The target is Sjogrens syndrome scleroderma autoantigen 1, from the TACK group.

Target sequence: MRIFVSREKDEAIRMKRMVDLLRSGATMLADVCPICNSPLFKLKSGEIFCPGCEKRVIFVKEGEDITKITQIQAISELTSTASQKIMELTNMAKFESDLDRLYEIGRCVLTWLEIFERVRKMQA

Starting binder: QLFARERNGQKVIMSEEIIERNQRIFARLLRILRSEGMSEDELRRIQRSFRKEAREDRREIRRLRRQ

Modelled complex:
């Protein structure tokens, strides 16, 4: 197995992704990815994307704590999860007639509502 | 997700060498798009957007050099 099959093939794949980005209306930036040095692209959504890593890139100012940025992302994920769980539990409650199971579902809803409200306050 | 650092309001990974390399890559991308049939009007729009970004980056680098 050739781990380094060809830099030409990897470059061709990256070039294809960049062509597709330009066709989609993205703007090529002068900034490069700090990991792979690929040119970065600003998508129509305003997001910055690296075609080499195939990942979104977030710019932070010097002195900003990367841990703080990671915490914000984790809180955002938790907000989405809490919303999904509340919806799932609500649907379970709709079709549940056993009172013991209804009580358990209700306790779970209260737990996820508390989580949701706390993370919403962190995002305010 | 990836993070890039910006220091003192300046992008750390910018340099004239990087800007010139990116211009060469952009020229190759335009050749590919033209060969695939993209209209000259659309190519001009893409070029204008890139040139605007490149001018801002060079202006920023000149400011860094004066410090």
């Amino acid at each position: 197995m050739r781990i380094f099959v060809s830099r030409e093939k990897d470059e061709a794949i990256r070039m294809k992704r960049m062509v597709d980005l330009l066709r989609s209306g993205a703007t090529m930036l002068a900034d490069v990815c700090p990991i792979c040095n690929s040119p970065l692209f600003k998508l129509k959504s305003g997001e910055i994307f690296c075609p080499g890593c195939e990942k979104r890139v977030i710019f932070v100012k010097e002195g900003e704590d990367i841990t703080k940025i990671t915490q914000i992302q984790a809180i955002s994920e938790l907000t989405s999860t809490a919303s999904q769980k509340i919806m799932e539990l609500t649907n379970m409650a709709k079709f549940e007639s056993d009172l013991d199971r209804l009580y358990e579902i209700g306790r779970c809803v209260l737990t996820w509502l508390e989580i949701f409200e706390r993370v919403r306050k962190m995002q305010a | 997700q990836l993070f890039a650092r910006e220091r003192n309001g300046q992008k750390v990974i910018m340099s004239e060498e990087i800007i010139e390399r990116n211009q060469r890559i952009f020229a190759r991308l335009l050749r590919i798009l033209r060969s695939e049939g993209m209209s000259e009007d659309e190519l001009r729009r893409i070029q204008r957007s890139f040139r605007k970004e490149a001018r801002e980056d060079r202006r920023e680098i000149r400011r860094l050099r004066r410090q």

All structures and binding outcomes here are computed predictions, not measurements.

## Step 1: N22G, R28W, I46D

Q: Binder N22 touches target M28 and P39 and hydrogen-bonds to the A30 backbone. Binder R28 meets target E11 and M15, and binder I46 meets target L22. Is the N22G, R28W, I46D variant predicted to be stronger or weaker than the starting design, our first reference?

A: Much weaker, with no reliable placement on the target. Glycine and aspartate may destabilize the helices and weaken packing, but the mutations cannot be judged separately.

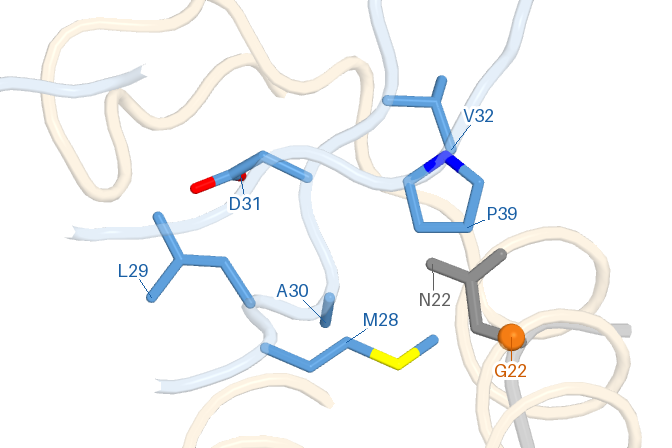
N22G laid onto the earlier pose, with the old side chain gray, the new residue orange, and target residues including M28, A30 and P39 blue. These views use one predicted model apiece and draw its polar contacts as dashes; some don't hold up in repeat predictions, and the text doesn't count them.

## Step 2: R5K

Q: R5, on the binder's first strand, grazes target V60 and I66. What is the predicted effect of R5K on binding?

A: None. The lysine rests against target E62, while binder A4 loses target P34, perhaps an even trade. The reference stays.

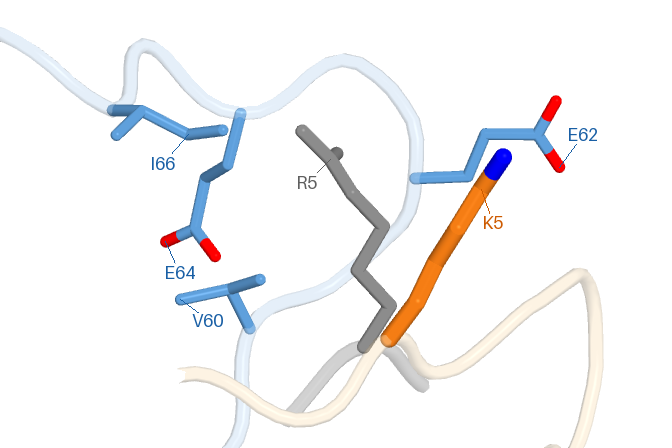
R5K with target V60, E62 and I66.

## Step 3: E6L, I46P, E53R

Q: Binder E6 pairs its backbone with target V60 and E62, while binder I46 and E53 touch target L22 and L29, respectively. What happens to predicted binding with E6L, I46P and E53R?

A: It weakens. The leucine touches target F59 and K61 but keeps only the V60 backbone bond, and the arginine forms a salt bridge with target D31. The proline loses target L22 and may disrupt the second helix enough to outweigh the new contacts.

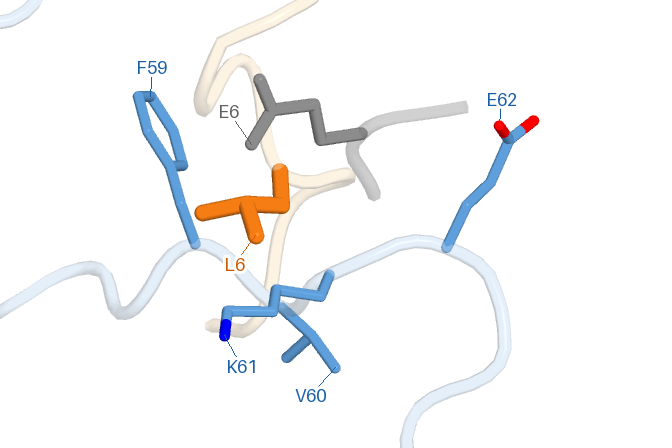
E6L with target F59, V60, K61 and E62.

## Step 4: L2Y

Q: Binder loop residue L2 lies against target I35, C53, K55 and V57, with backbone bonds to R56 and I58. Does L2Y give a stronger or weaker predicted binder?

A: Neither. Tyrosine keeps target I35, K55 and the backbone bonds, which probably depend little on the side chain.

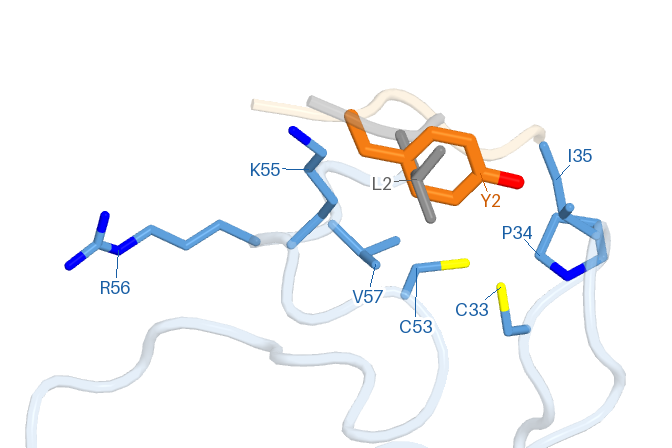
L2Y with target I35, C53, K55 and V57.

## Step 5: I13L

Q: I13, on the binder's second strand, has no lasting target contact. Which word describes the predicted effect of I13L?

A: Improvement, and this variant becomes the reference. Leucine only brushes target V32, so the contacts do not really explain the gain.

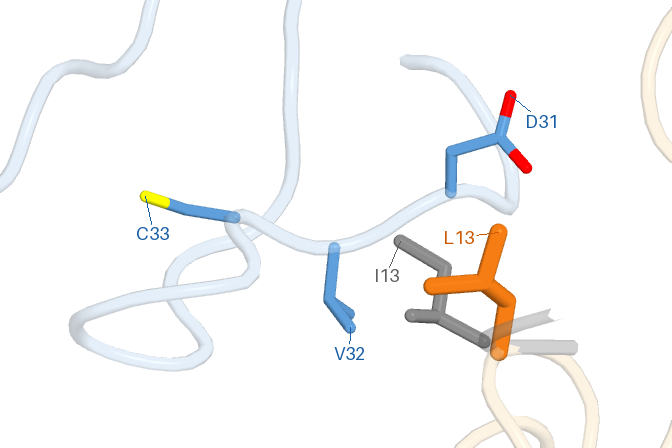
I13L with target D31, V32 and C33.

## Step 6: R21T, L29Y, F50Y

Q: Binder R21 hydrogen-bonds to the target's N37 backbone. Binder L29 nestles among target M15, M18, V19 and L22, and binder F50 touches target M28. What happens to modelled binding with R21T, L29Y and F50Y?

A: It gets far weaker, and no dependable complex emerges. Tyrosine may be too large and polar for the leucine's hydrophobic site, though the other mutations could contribute.

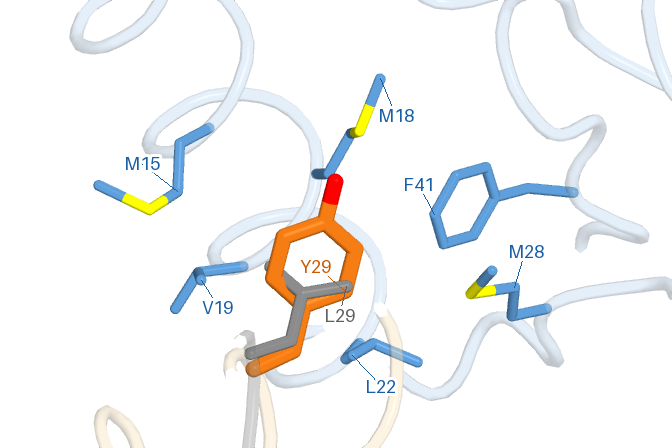
L29Y with target M15, M18, V19 and L22.

## Step 7: M14F

Q: M14, on the binder's second strand, contacts target A30. Is M14F predicted to strengthen or weaken binding?

A: Neither, so the reference stays. The ring skims target D31, the binder shifts, and its L2 leaves target I35, C53 and K55, suggesting those contacts are dispensable.

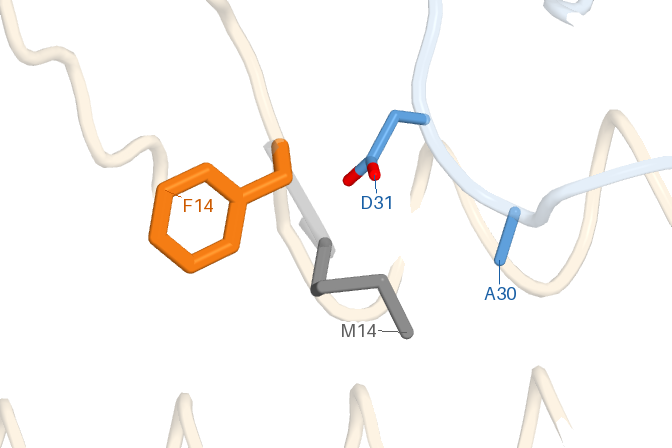
M14F with target A30 and D31.

## Step 8: R21Q, S49A, E53R

Q: Binder R21 bonds to the target's N37 backbone, while binder S49 and E53 touch target T27 and L29, respectively. What is the predicted result of R21Q, S49A and E53R?

A: Decline. The new arginine still reaches target L29, but glutamine and alanine make no lasting contact. Those losses may be the cause, although E53R was also in the weaker variant of step 3.

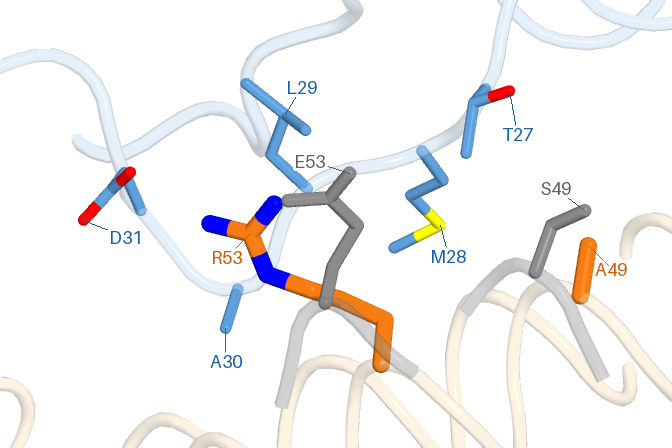
E53R and S49A with target T27, L29 and D31.

## Step 9: L29H

Q: L29, on the binder's first helix, sits against target M15, M18, V19 and L22. What happens to predicted binding with L29H alone?

A: It drops sharply, and the binder cannot be placed with confidence. This hydrophobic patch probably disfavors a polar ring, which also fits the tyrosine in step 6.

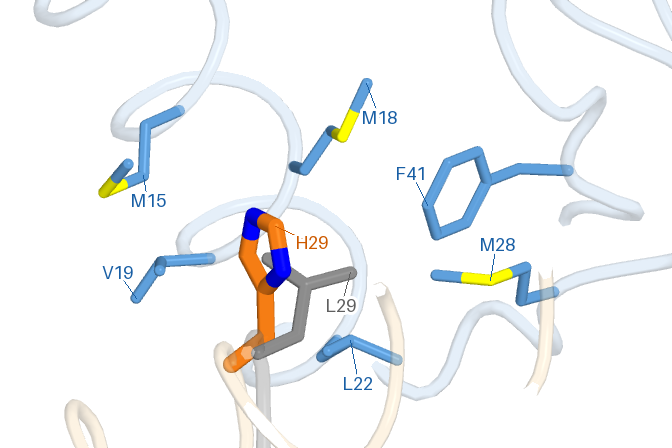
L29H with target M15, M18, V19 and L22.

## Step 10: F26D

Q: F26, on the same binder helix, leans on target M28. Is the F26D variant expected to bind more strongly or more weakly?

A: Far more weakly, with no trustworthy bound structure. Aspartate likely replaces hydrophobic packing with a charge that is costly to bury beside methionine.

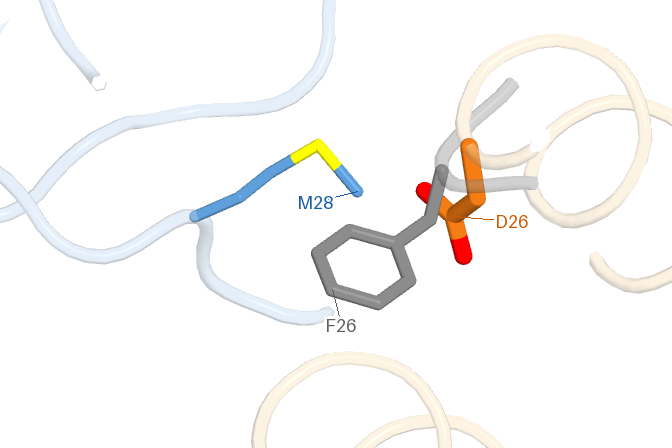
F26D with target M28.

## Step 11: E6D

Q: Binder E6 shares a backbone hydrogen bond with target V60. What effect is predicted for E6D?

A: None. Aspartate keeps the bond, which presumably does not need the longer side chain.

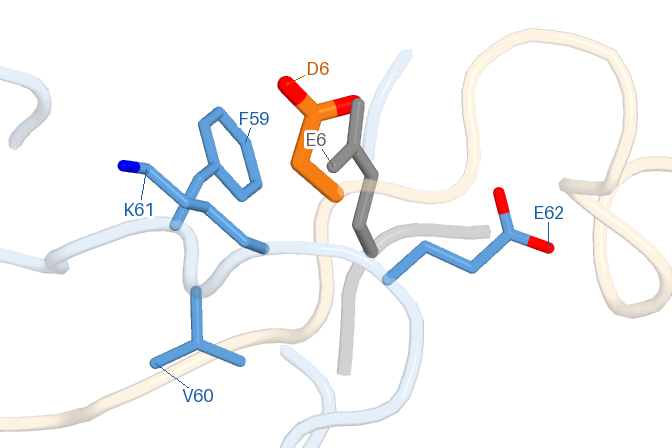
E6D with target F59, V60 and K61.

## Step 12: E6Q, L33E, S49F

Q: Binder E6 pairs with target V60, binder L33 contacts target V19, L22 and R23, and binder S49 meets target T27. What happens to computed binding with E6Q, L33E and S49F?

A: It falls steeply, leaving the binder's position uncertain. A charge against target V19 and L22 is a plausible cause, but L33E is not tested alone.

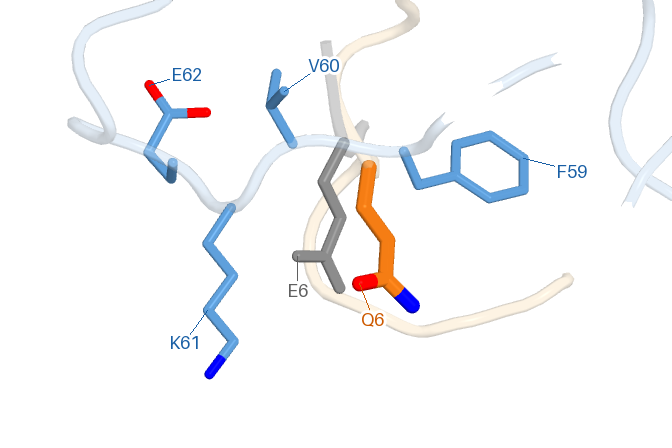
E6Q with target F59, V60 and K61.

## Step 13: Q10V, M14F, S35D

Q: Binder Q10, on the second strand, and S35, on the first helix, lack stable target contacts, while binder M14 touches target A30. Do Q10V, M14F and S35D give a stronger or weaker predicted binder?

A: A much stronger one, which becomes the reference. Valine meets target I48 and V57, phenylalanine rests on target D31, and aspartate has no lasting partner. The binder shifts: its R5 forms a salt bridge with target D31, its R7 reaches target L29 while nearing the like-charged K42, and its L2 loses contacts.

Since M14F alone changed little, the valine's hydrophobic packing is an appealing explanation, but the gain belongs to the combination.

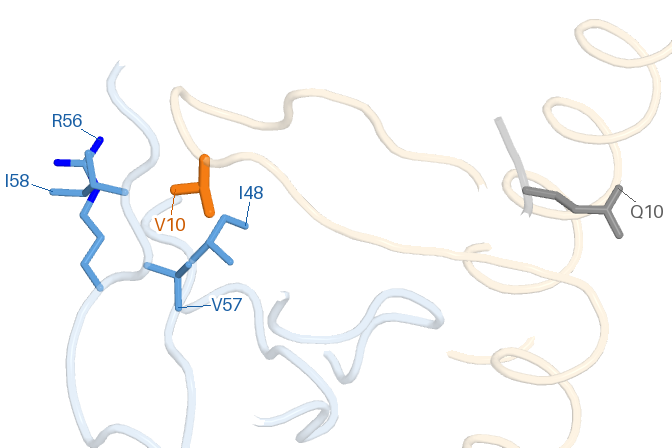
Q10V with target I48 and V57, the old binder laid onto the new pose.

## Step 14: F26M

Q: Binder F26 still lies against target M28. What is the predicted effect of F26M?

A: None. Methionine keeps that contact, probably because, unlike aspartate, it is hydrophobic.

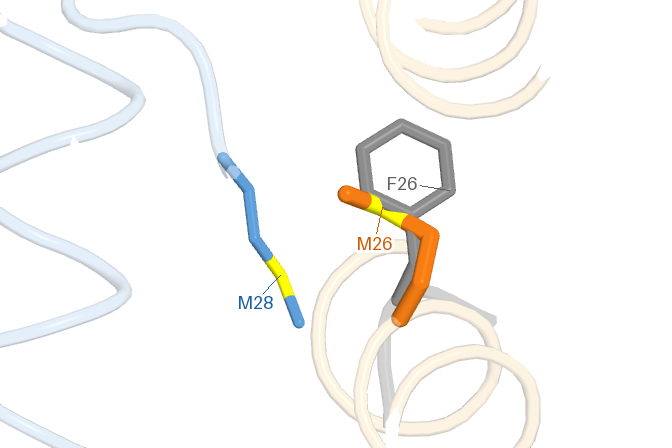
F26M with target M28.

## Step 15: L2V, N8D, Q23E

Q: Binder L2 and Q23 have no persistent contacts, while binder loop residue N8 hydrogen-bonds to the target's G46 backbone. What happens to predicted binding with L2V, N8D and Q23E?

A: It is roughly unchanged. Aspartate trades the hydrogen bond for a salt bridge with target K42, perhaps of similar value. Binder R7 gains target I48 and is no longer near K42, while valine and glutamate stay unengaged.

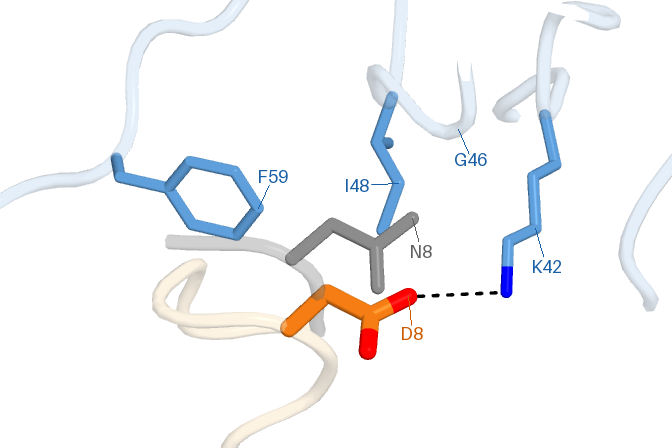
N8D with target K42, G46 and I48.

## Step 16: K11L, F26L, S49H

Q: Binder K11 grazes target P34 and E64, binder F26 contacts target M28, and binder S49 brushes target T27. Is the K11L, F26L, S49H variant predicted to be stronger or weaker?

A: Neither. Binder L11 settles against target P34, I58 and I69 and bonds to the I58 backbone, while the other two positions keep their contacts. The structure does not explain why the added packing brings no gain.

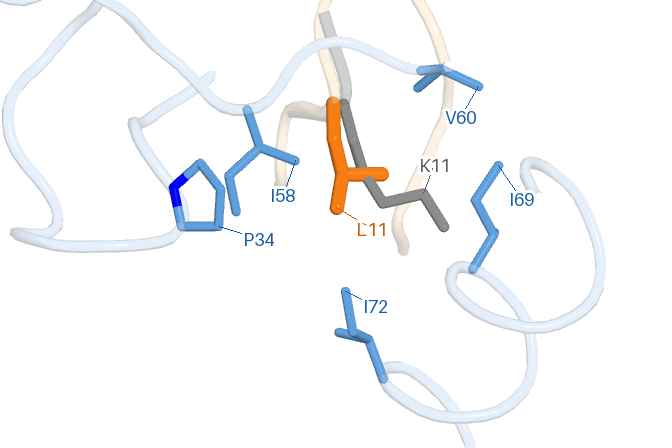
K11L with target P34, I58 and I69, the old binder laid onto the new pose.

## Step 17: R21E, I25P, I46V

Q: Binder R21 bonds to the target's N37 backbone, binder I25 covers target M18, M28 and P39, and binder I46 skims target L22. Briefly, what is predicted for binding with R21E, I25P and I46V?

A: A large decline. Valine touches target L22, but glutamate and proline disengage, and binder N22 loses its bonds to the target's L29 and D31 backbone. Proline may distort the first helix, and losing the arginine could add to the cost.

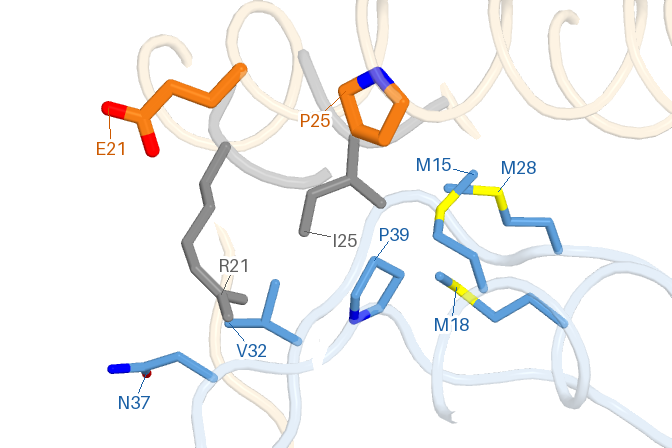
I25P and R21E with target M18, M28, N37 and P39.

## Step 18: F26L

Q: With binder F26 resting on target M28, what happens to predicted binding if F26L is the only mutation?

A: Very little, so the reference stays. Leucine holds the same contact, suggesting this site needs a hydrophobic side chain but not necessarily a ring.

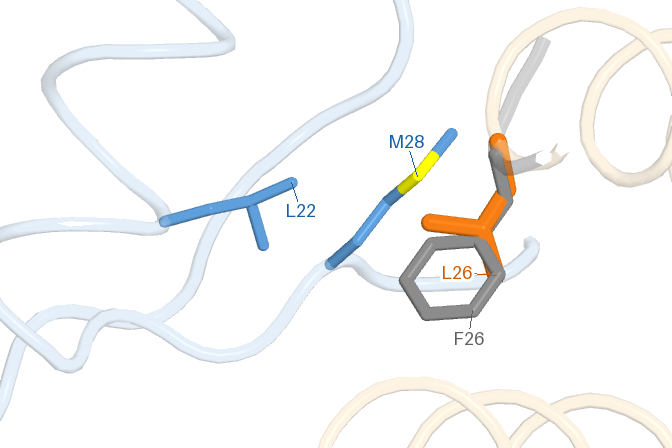
F26L with target L22 and M28.

## What the predictions favor

The best design is the reference from step 13. It carries Q10V, I13L, M14F and S35D, and is predicted to bind far better than the start.

Final binder: QLFARERNGVKVLFSEEIIERNQRIFARLLRILRDEGMSEDELRRIQRSFRKEAREDRREIRRLRRQ

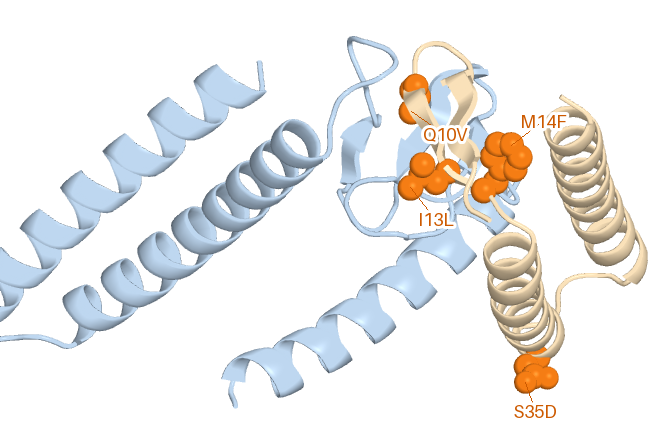
The final complex, with the target pale blue, the binder pale orange and the side chains changed from the start as orange spheres.

The predictions favor a hydrophobic face on the binder's first helix, where I25, F26, L29, I32 and L33 cover target M15, M18, V19, L22 and M28. Single mutations give the clearest evidence: binder position 29 strongly prefers leucine to histidine, and position 26 accepts phenylalanine, methionine or leucine, but not aspartate. Nearby, binder R21 and N22 hydrogen-bond to the target backbone. Every variant replacing either fares worse, though always alongside other mutations.

On the binder's second strand, the favored set is hydrophobic: V10 by target I48 and V57, L13 by target V32 and P34, and F14 by target D31. Only I13L is shown to help alone. Binder positions 2, 5 and 6 tolerate the single mutations tried, without benefit.

Above all, the predictions argue against polar or charged residues on the first helix's hydrophobic face. Less certainly, they also argue against proline or glycine within the helices, and against giving up the hydrogen bonds of binder R21 and N22.